# Editing a minibinder against a YopX protein domain-containing protein

Target, a YopX protein domain-containing protein: MRRIKFRGKRIDGKGWIRNSYTLIQDGDGTWLHDNDVEKIDENTLGRFTGLCDKSGKEIYEGDIVKGFCYEDFYTGIKGNVNAVVRWIDIYAGFMFDVGARCFHDMRDARKIEIIGNIFDNPELLATHQ

Starting binder: MLTARDLARRIIKALKERGIKQVQIWIDNDPEDPNSYVVELIGFDDDSDEPVWSEVFTVPKDQ

Modelled complex:
């Protein structure tokens, strides 16, 4: 089993806990550890992927990244697309989800940049399915 | 009654007092006993993501 660390958004409004190697779930709450054991919104819980973006920022599950493009087959028009970092069961791995069930391998991590996450920045997914 | 938060604080303190720094801690309700927590500790070497020891035990909530 590889070492797993977590992030989560604090329910007290004081921001995110990152780099927690402690996870507590007791039916009444989900808790992570930074300087103390703090309650987080369990819907924001995300695992570290083990990889960094092109700037050296650690990529977590639920991050939104830029650096992908596509070409429309019929028109030839090229566009940019944001991706969401997700665990994809059939690949047994973290992937960049660009929408429409299209996924990119995490080897591209050094080419992309984290621009937000799905919890703070849902507006960044306007073109995402 | 002992909360999972207070149990975690106890474990973290005990590990720090013993100089044990590279431990992953999981605490959850015991699926077989609603009056207990299940605790898993997973220990690592400083420079490795591979576990070198682990321990699983239960703790009663009515402390």
């Amino acid at each position: 089993m590889r070492r797993i660390k977590f992030r989560g958004k604090r329910i007290d409004g004081k921001g995110w806990i990152r780099n927690s190697y402690t996870l507590i779930q007791d039916g009444d709450g989900t808790w992570l550890h930074d300087n103390d054991v703090e309650k987080i919104d369990e819907n924001t819980l995300g695992r570290f992927t083990g990889l960094c973006d092109k700037s050296g920022k650690e990529i977590y599950e639920g991050d939104i990244v830029k650096g992908f493009c596509y070409e429309d087959f019929y028109t030839g028009i090229k566009g940019n697309v944001n991706a969401v970092v997700r665990w994809i069961d059939i690949y047994a791995g973290f992937m960049f989800d660009v929408g429409a069930r299209c996924f990119h391998d995490m080897r591209d991590a050094r080419k992309i940049e984290i621009i937000g996450n799905i919890f703070d920045n849902p507006e960044l997914l306007a073109t995402h399915q | 009654m002992l909360t999972a938060r207070d149990l975690a604080r106890r474990i973290i303190k005990a590990l720090k007092e013993r100089g044990i720094k590279q431990v992953q801690i999981w605490i959850d309700n015991d699926p077989e006993d609603p009056n207990s927590y299940v605790v898993e500790l997973i220990g690592f070497d400083d420079d490795s993501d591979e576990p070198v020891w682990s321990e699983v035990f239960t703790v009663p909530k009515d402390q």

All structures and binding changes here are computed predictions, not laboratory measurements.

## The helix and its neighbouring strands

For the R9Y and I42R mutant, predicted binding deteriorates relative to the starting design. Binder R9, in helix 1, forms a salt bridge with target D36, and binder I42, in strand 2, rests against target M1. Tyrosine removes a paired charge while arginine adds one at a nonpolar contact. The mutant has no reliable placement on the target, and either edit could be responsible.

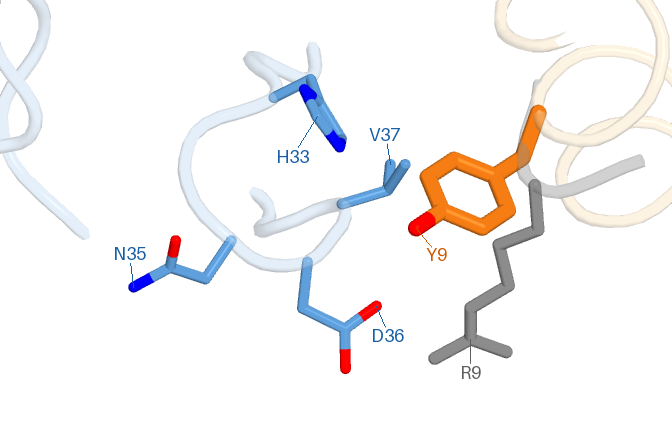
R9Y with target H33, N35, D36 and V37, showing the old side chain in gray, the new one in orange and target residues in blue. The close-ups each come from a single predicted structure, whose polar contacts are dashed; only those that persist from model to model count as bonds in the text.

After A4T, predicted binding is worse than that of the starting design. Binder A4 lies in the helix against target D26. With threonine, the binding arrangement is uncertain, so the contacts do not explain the loss.

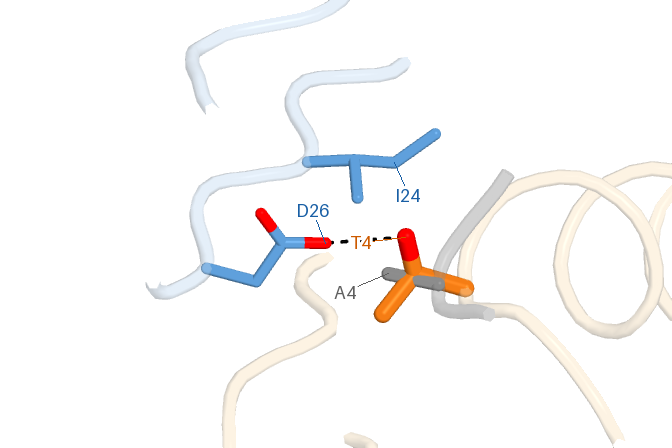
A4T beside target I24 and D26.

K21S is expected to leave the binder sticking about as before. Neither lysine nor serine keeps a steady contact with the target from this loop position, and the edit is not kept.

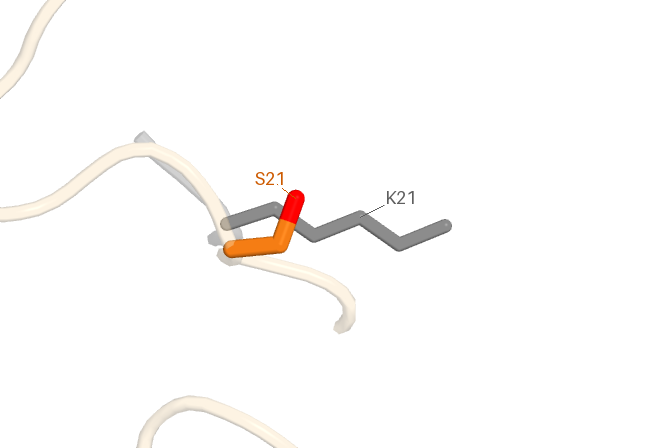
K21S, with no target residue close enough to draw.

Edited by Q22V and W26F, the binder is predicted to bind about as strongly. Binder loop residue 22 trades a hydrogen bond to target R3 for a glancing contact with Y21. In binder strand 1, W26 lies against target F6 and L23, whereas the smaller phenylalanine meets Q25. Neither edit is kept.

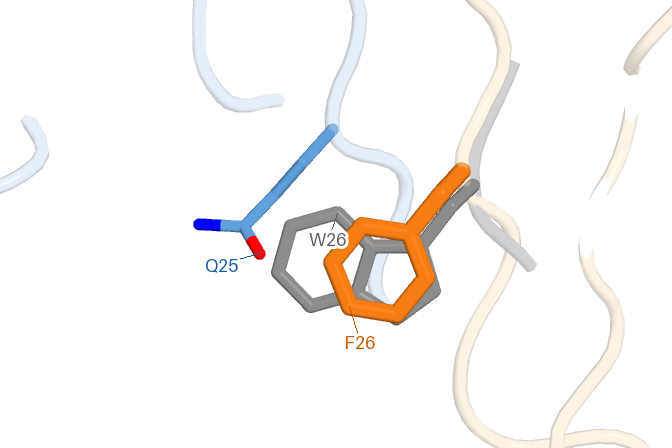
W26F near target Q25, with the old binder laid onto the new pose.

If we introduce I12H, modelled binding holds roughly steady. Like isoleucine, histidine at this helix position leans on target H33, and its polar ring adds a hydrogen bond to target T22. That bond may only repay the cost of taking a polar group out of water. The starting design remains the best design so far.

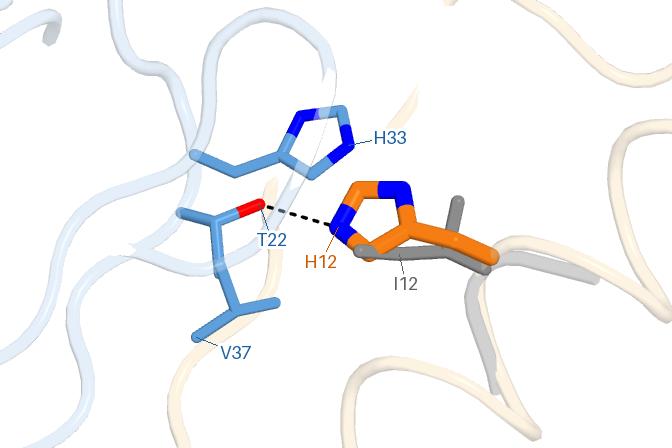
I12H among target T22, H33 and V37.

For the A8Y and I25S mutant, binding is predicted to deteriorate. In the binder helix, A8 sits against target I24, where a tyrosine ring may lack room. In strand 1, I25 touches target T22 and makes backbone hydrogen bonds with Y21 and L23. The mutant's placement is uncertain, and this pair alone cannot separate the two effects.

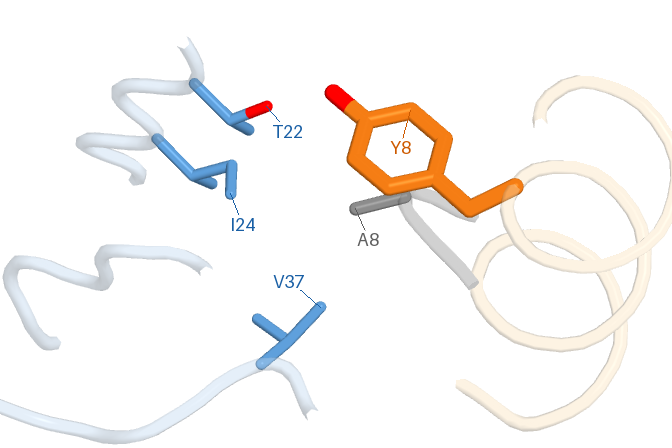
A8Y near target T22, I24 and V37, with the mutant laid onto the earlier design's pose.

After A4I and R9E, computed binding is worse than that of the best design so far. Isoleucine adds bulk where binder A4 meets target D26, and glutamate reverses the charge that pairs with target D36. No dependable complex emerges. Both mutants lacking R9 lose ground, which suggests its salt bridge matters, although each carries a second edit.

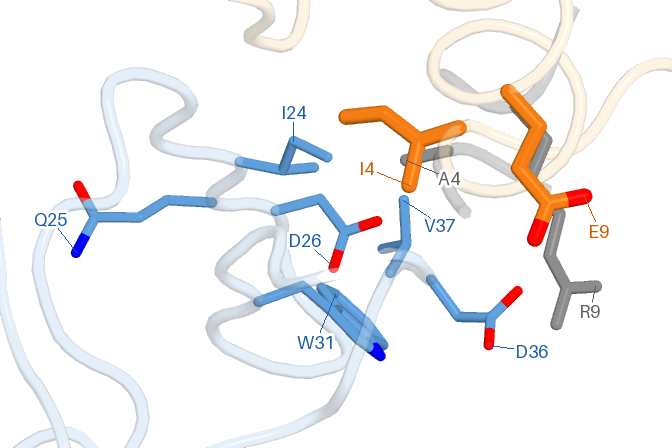
A4I and R9E with target I24, Q25, D26, W31, D36 and V37.

I25S alone is predicted to make the binder stick less tightly. The contact with target T22 and the backbone pairing with Y21 and L23 give way to an uncertain placement, so this edit is harmful even without A8Y. Serine has the same backbone groups, but it offers little nonpolar surface and probably supports a strand less well.

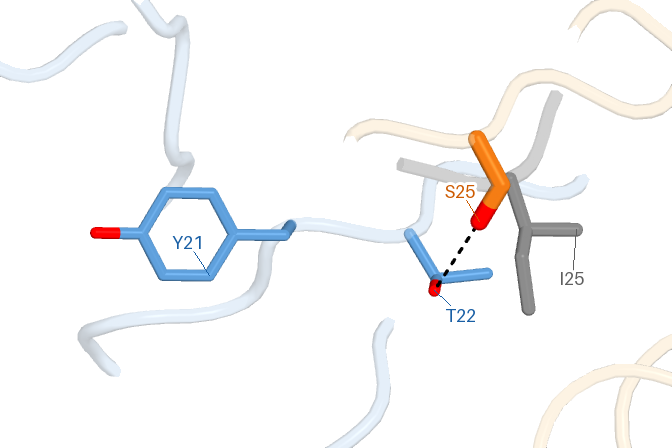
I25S beside target Y21 and T22.

## Strand 1 and the patch around target D26

Edited by K21S and W26F, the binder is expected to bind more strongly. Binder S21 still has no steady target contact, and F26 lies against target F6 and L23, as tryptophan does. Elsewhere, binder A8 gains a contact with target V37. K21S alone and W26F with Q22V both change little, so the gain cannot be assigned to either edit. Both are carried forward.

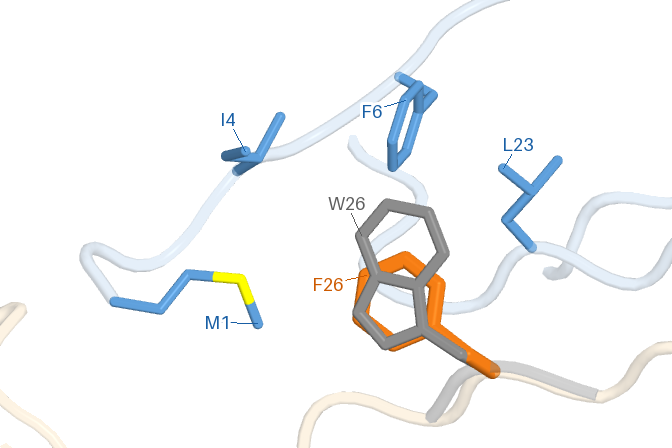
W26F with target M1, I4, F6 and L23.

If we introduce N29D into this new best design, predicted binding stays about level. Binder N29, in strand 1, touches target D26 and hydrogen bonds to its backbone, whereas aspartate keeps no steady contact, perhaps because like charges repel. The binder shifts, losing some contacts but gaining others, including hydrogen bonds from its S21 to target R2 and T22. These may offset each other, and N29 stays.

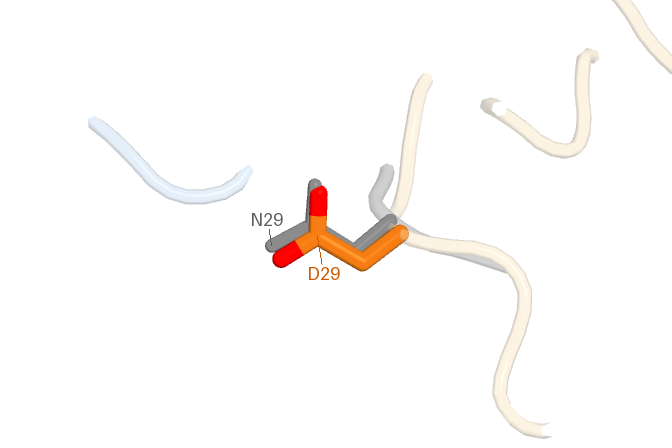
N29D, with the old binder laid onto the new pose and no target residue close enough to draw.

For A4T on the K21S and W26F background, predicted binding improves. Threonine keeps alanine's contact with target D26 and adds a hydrogen bond to it, a natural role for a hydroxyl beside an acidic residue. The binder also shifts: its I12 and S21 gain contacts with target T22, while its Q22 lets go of target R3 and meets Y21. The same edit harms the starting design, so its value appears to depend on the surrounding sequence. A4T is carried forward.

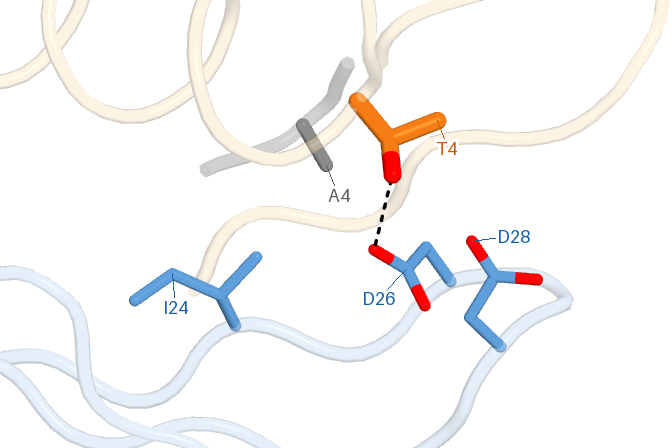
A4T with target I24, D26 and D28.

## The loop and strand edge, and the helix's salt bridges

After Q22D, predicted binding is far worse than that of the best design so far. Binder Q22 now hydrogen bonds to the backbone of target I4 and rests against Y21, and with aspartate the binder has no reliable placement. The shorter, charged side chain may suit this site poorly. Valine is tolerated alongside W26F in an earlier background, so glutamine itself may not be essential.

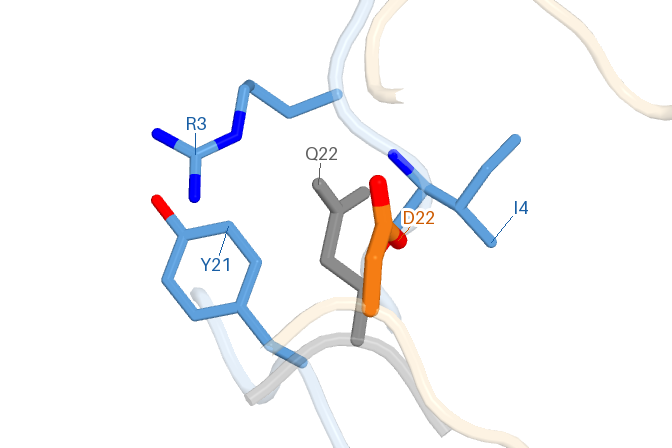
Q22D near target R3, I4 and Y21, with the mutant laid onto the earlier design's pose.

I27L is predicted to make the binder stick far less tightly. In strand 1, I27 pairs its backbone with target Q25, and leucine pairs with both L23 and Q25. However, the binder shifts, and its R5 loses salt bridges to target D36 and E38 and a hydrogen bond to V37. New contacts, including an R5 salt bridge to target D26, apparently do not compensate. Moving one side-chain branch in the strand seems enough to unsettle the helix.

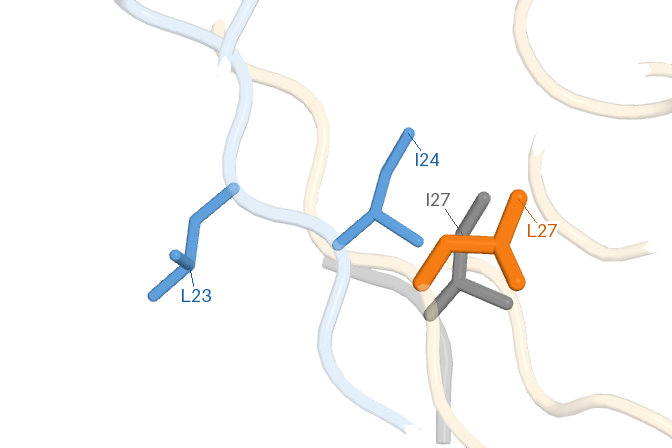
I27L near target L23 and I24, with the old binder laid onto the new pose.

Edited by I27T and F44R, the binder is expected to bind much less strongly. Binder I27 pairs with the backbone of target Q25, and F44, in strand 2, lies against target I4. Both edits replace nonpolar side chains with more polar ones, and the resulting complex is too uncertain to show which matters more.

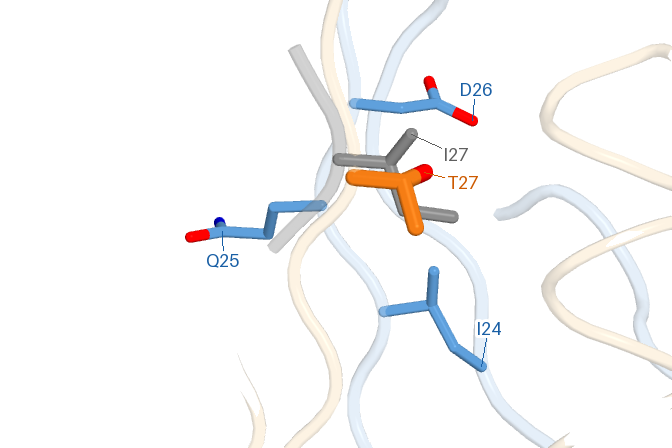
I27T near target I24, Q25 and D26, with the mutant laid onto the earlier design's pose.

If we introduce R5F, the prediction is much looser binding. From the helix, binder R5 lies against target W31 and V37, forms salt bridges with D36 and E38, and hydrogen bonds to the V37 backbone. Phenylalanine can offer nonpolar contact but none of those polar bonds, which probably explains why the mutant finds no clear placement.

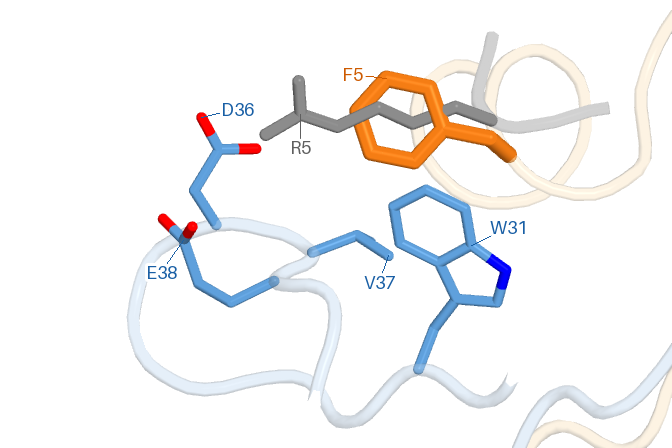
R5F among target W31, D36, V37 and E38.

## The middle of strand 1 and the acidic loop

For the F26L mutant, predicted binding deteriorates sharply. Binder F26 rests against target Q25 in the best design so far, and leucine leaves the complex poorly defined. Both tryptophan and phenylalanine are accommodated here, which suggests that a flat aromatic ring matters beyond simple hydrophobicity.

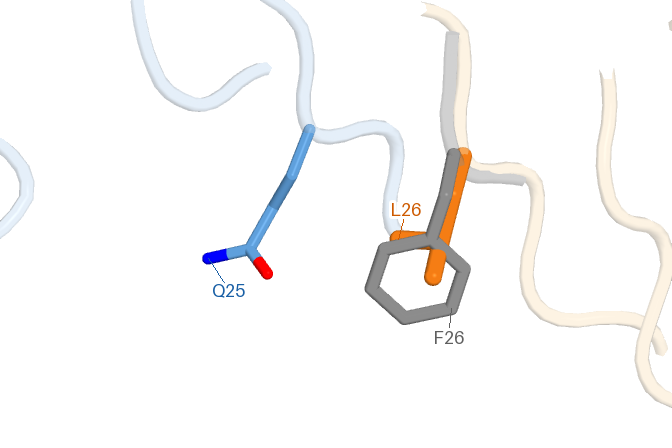
F26L near target Q25, with the mutant laid onto the earlier design's pose.

After Q24L, computed binding is better than that of the best design so far. At this strand 1 position, both side chains touch target F6 and L23, but leucine is probably a better match for that nonpolar pair than an amide is. Hydrogen bonds also appear elsewhere, from binder S21 to target R2, and from binder Q22 and D47 to the backbones of target R3 and M1, respectively. Q24L is carried forward.

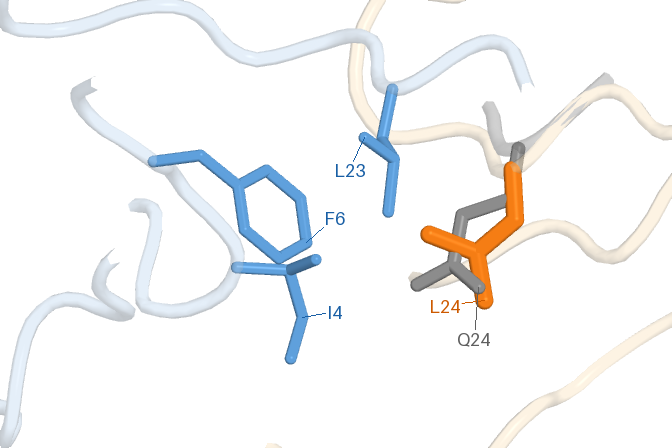
Q24L with target I4, F6 and L23.

I25V is predicted to make the binder stick far less tightly. Binder I25 touches target T22 and I24 and pairs its backbone with L23 and Q25. Valine, one carbon smaller, retains only the I24 contact and the L23 pairing, and the binder's Q22 and D47 lose their bonds to target R3 and M1. Since valine suits strands well, the missing bulk is the likelier cause.

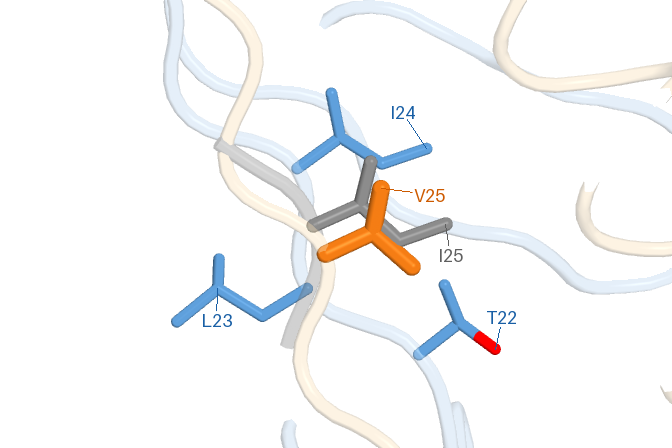
I25V beside target T22, L23 and I24.

Edited by I25S and D49W, the binder is expected to bind much less strongly. Serine removes most of the side chain that meets target T22 and I24, while tryptophan removes the loop charge that pairs with target R3 and R47. The mutant has no dependable placement. I25S alone harms the starting design, so the share due to D49W is unknown.

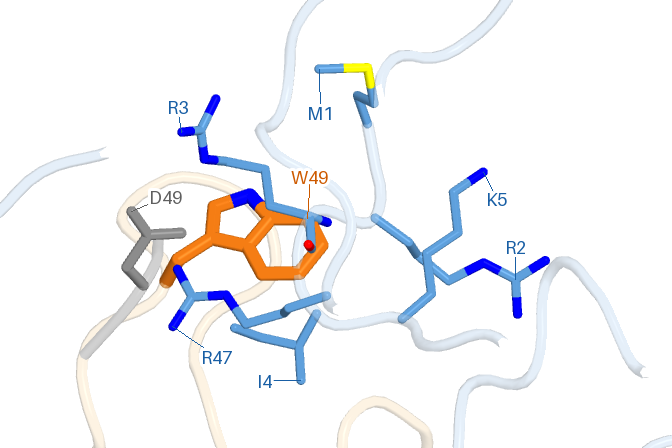
D49W near target M1, R2, R3, I4, K5 and R47, with the mutant laid onto the earlier design's pose.

## The whole interface

The best design overall carries A4T, K21S, Q24L and W26F. It is predicted to bind far better than the starting design, with a confidently modelled interface.

Final binder: MLTTRDLARRIIKALKERGISQVLIFIDNDPEDPNSYVVELIGFDDDSDEPVWSEVFTVPKDQ

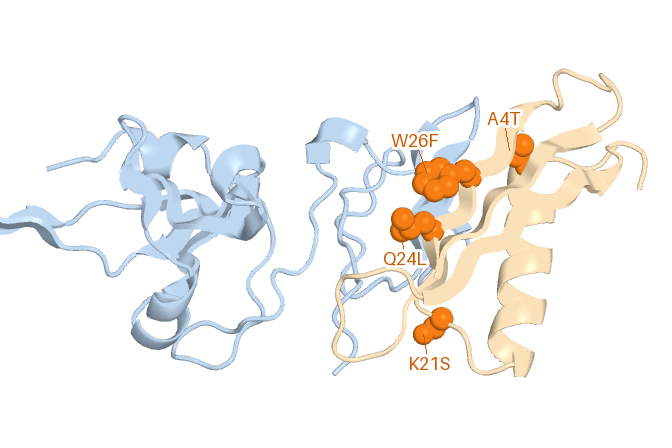
The final complex, with the target pale blue, the binder pale orange and side chains that differ from the start as orange spheres.

The predictions favor a binder strand whose V23, I25 and I27 pair backbone to backbone with target Y21, L23 and Q25. Along that strand, they favor isoleucine at 25 and 27, an aromatic ring at 26, and nonpolar leucine at 24 against target F6 and L23.

On the binder helix, they favor arginine at 5 for target D36 and E38, and probably at 9 for D36. Threonine at 4 helps once S21 and F26 are present, and position 12 accepts isoleucine or histidine. Near the target's N terminus, binder S21, Q22 and D47 supply hydrogen bonds, F44 covers target I4, and acidic D49 pairs with target R3 and R47, although no mutant isolates positions 44, 47 or 49.

The predictions argue against aspartate at binder position 22, phenylalanine in place of R5, and smaller side chains at 25. They also call for caution with conservative edits in the paired strand, where I25V, F26L and I27L each bring a large loss in predicted binding.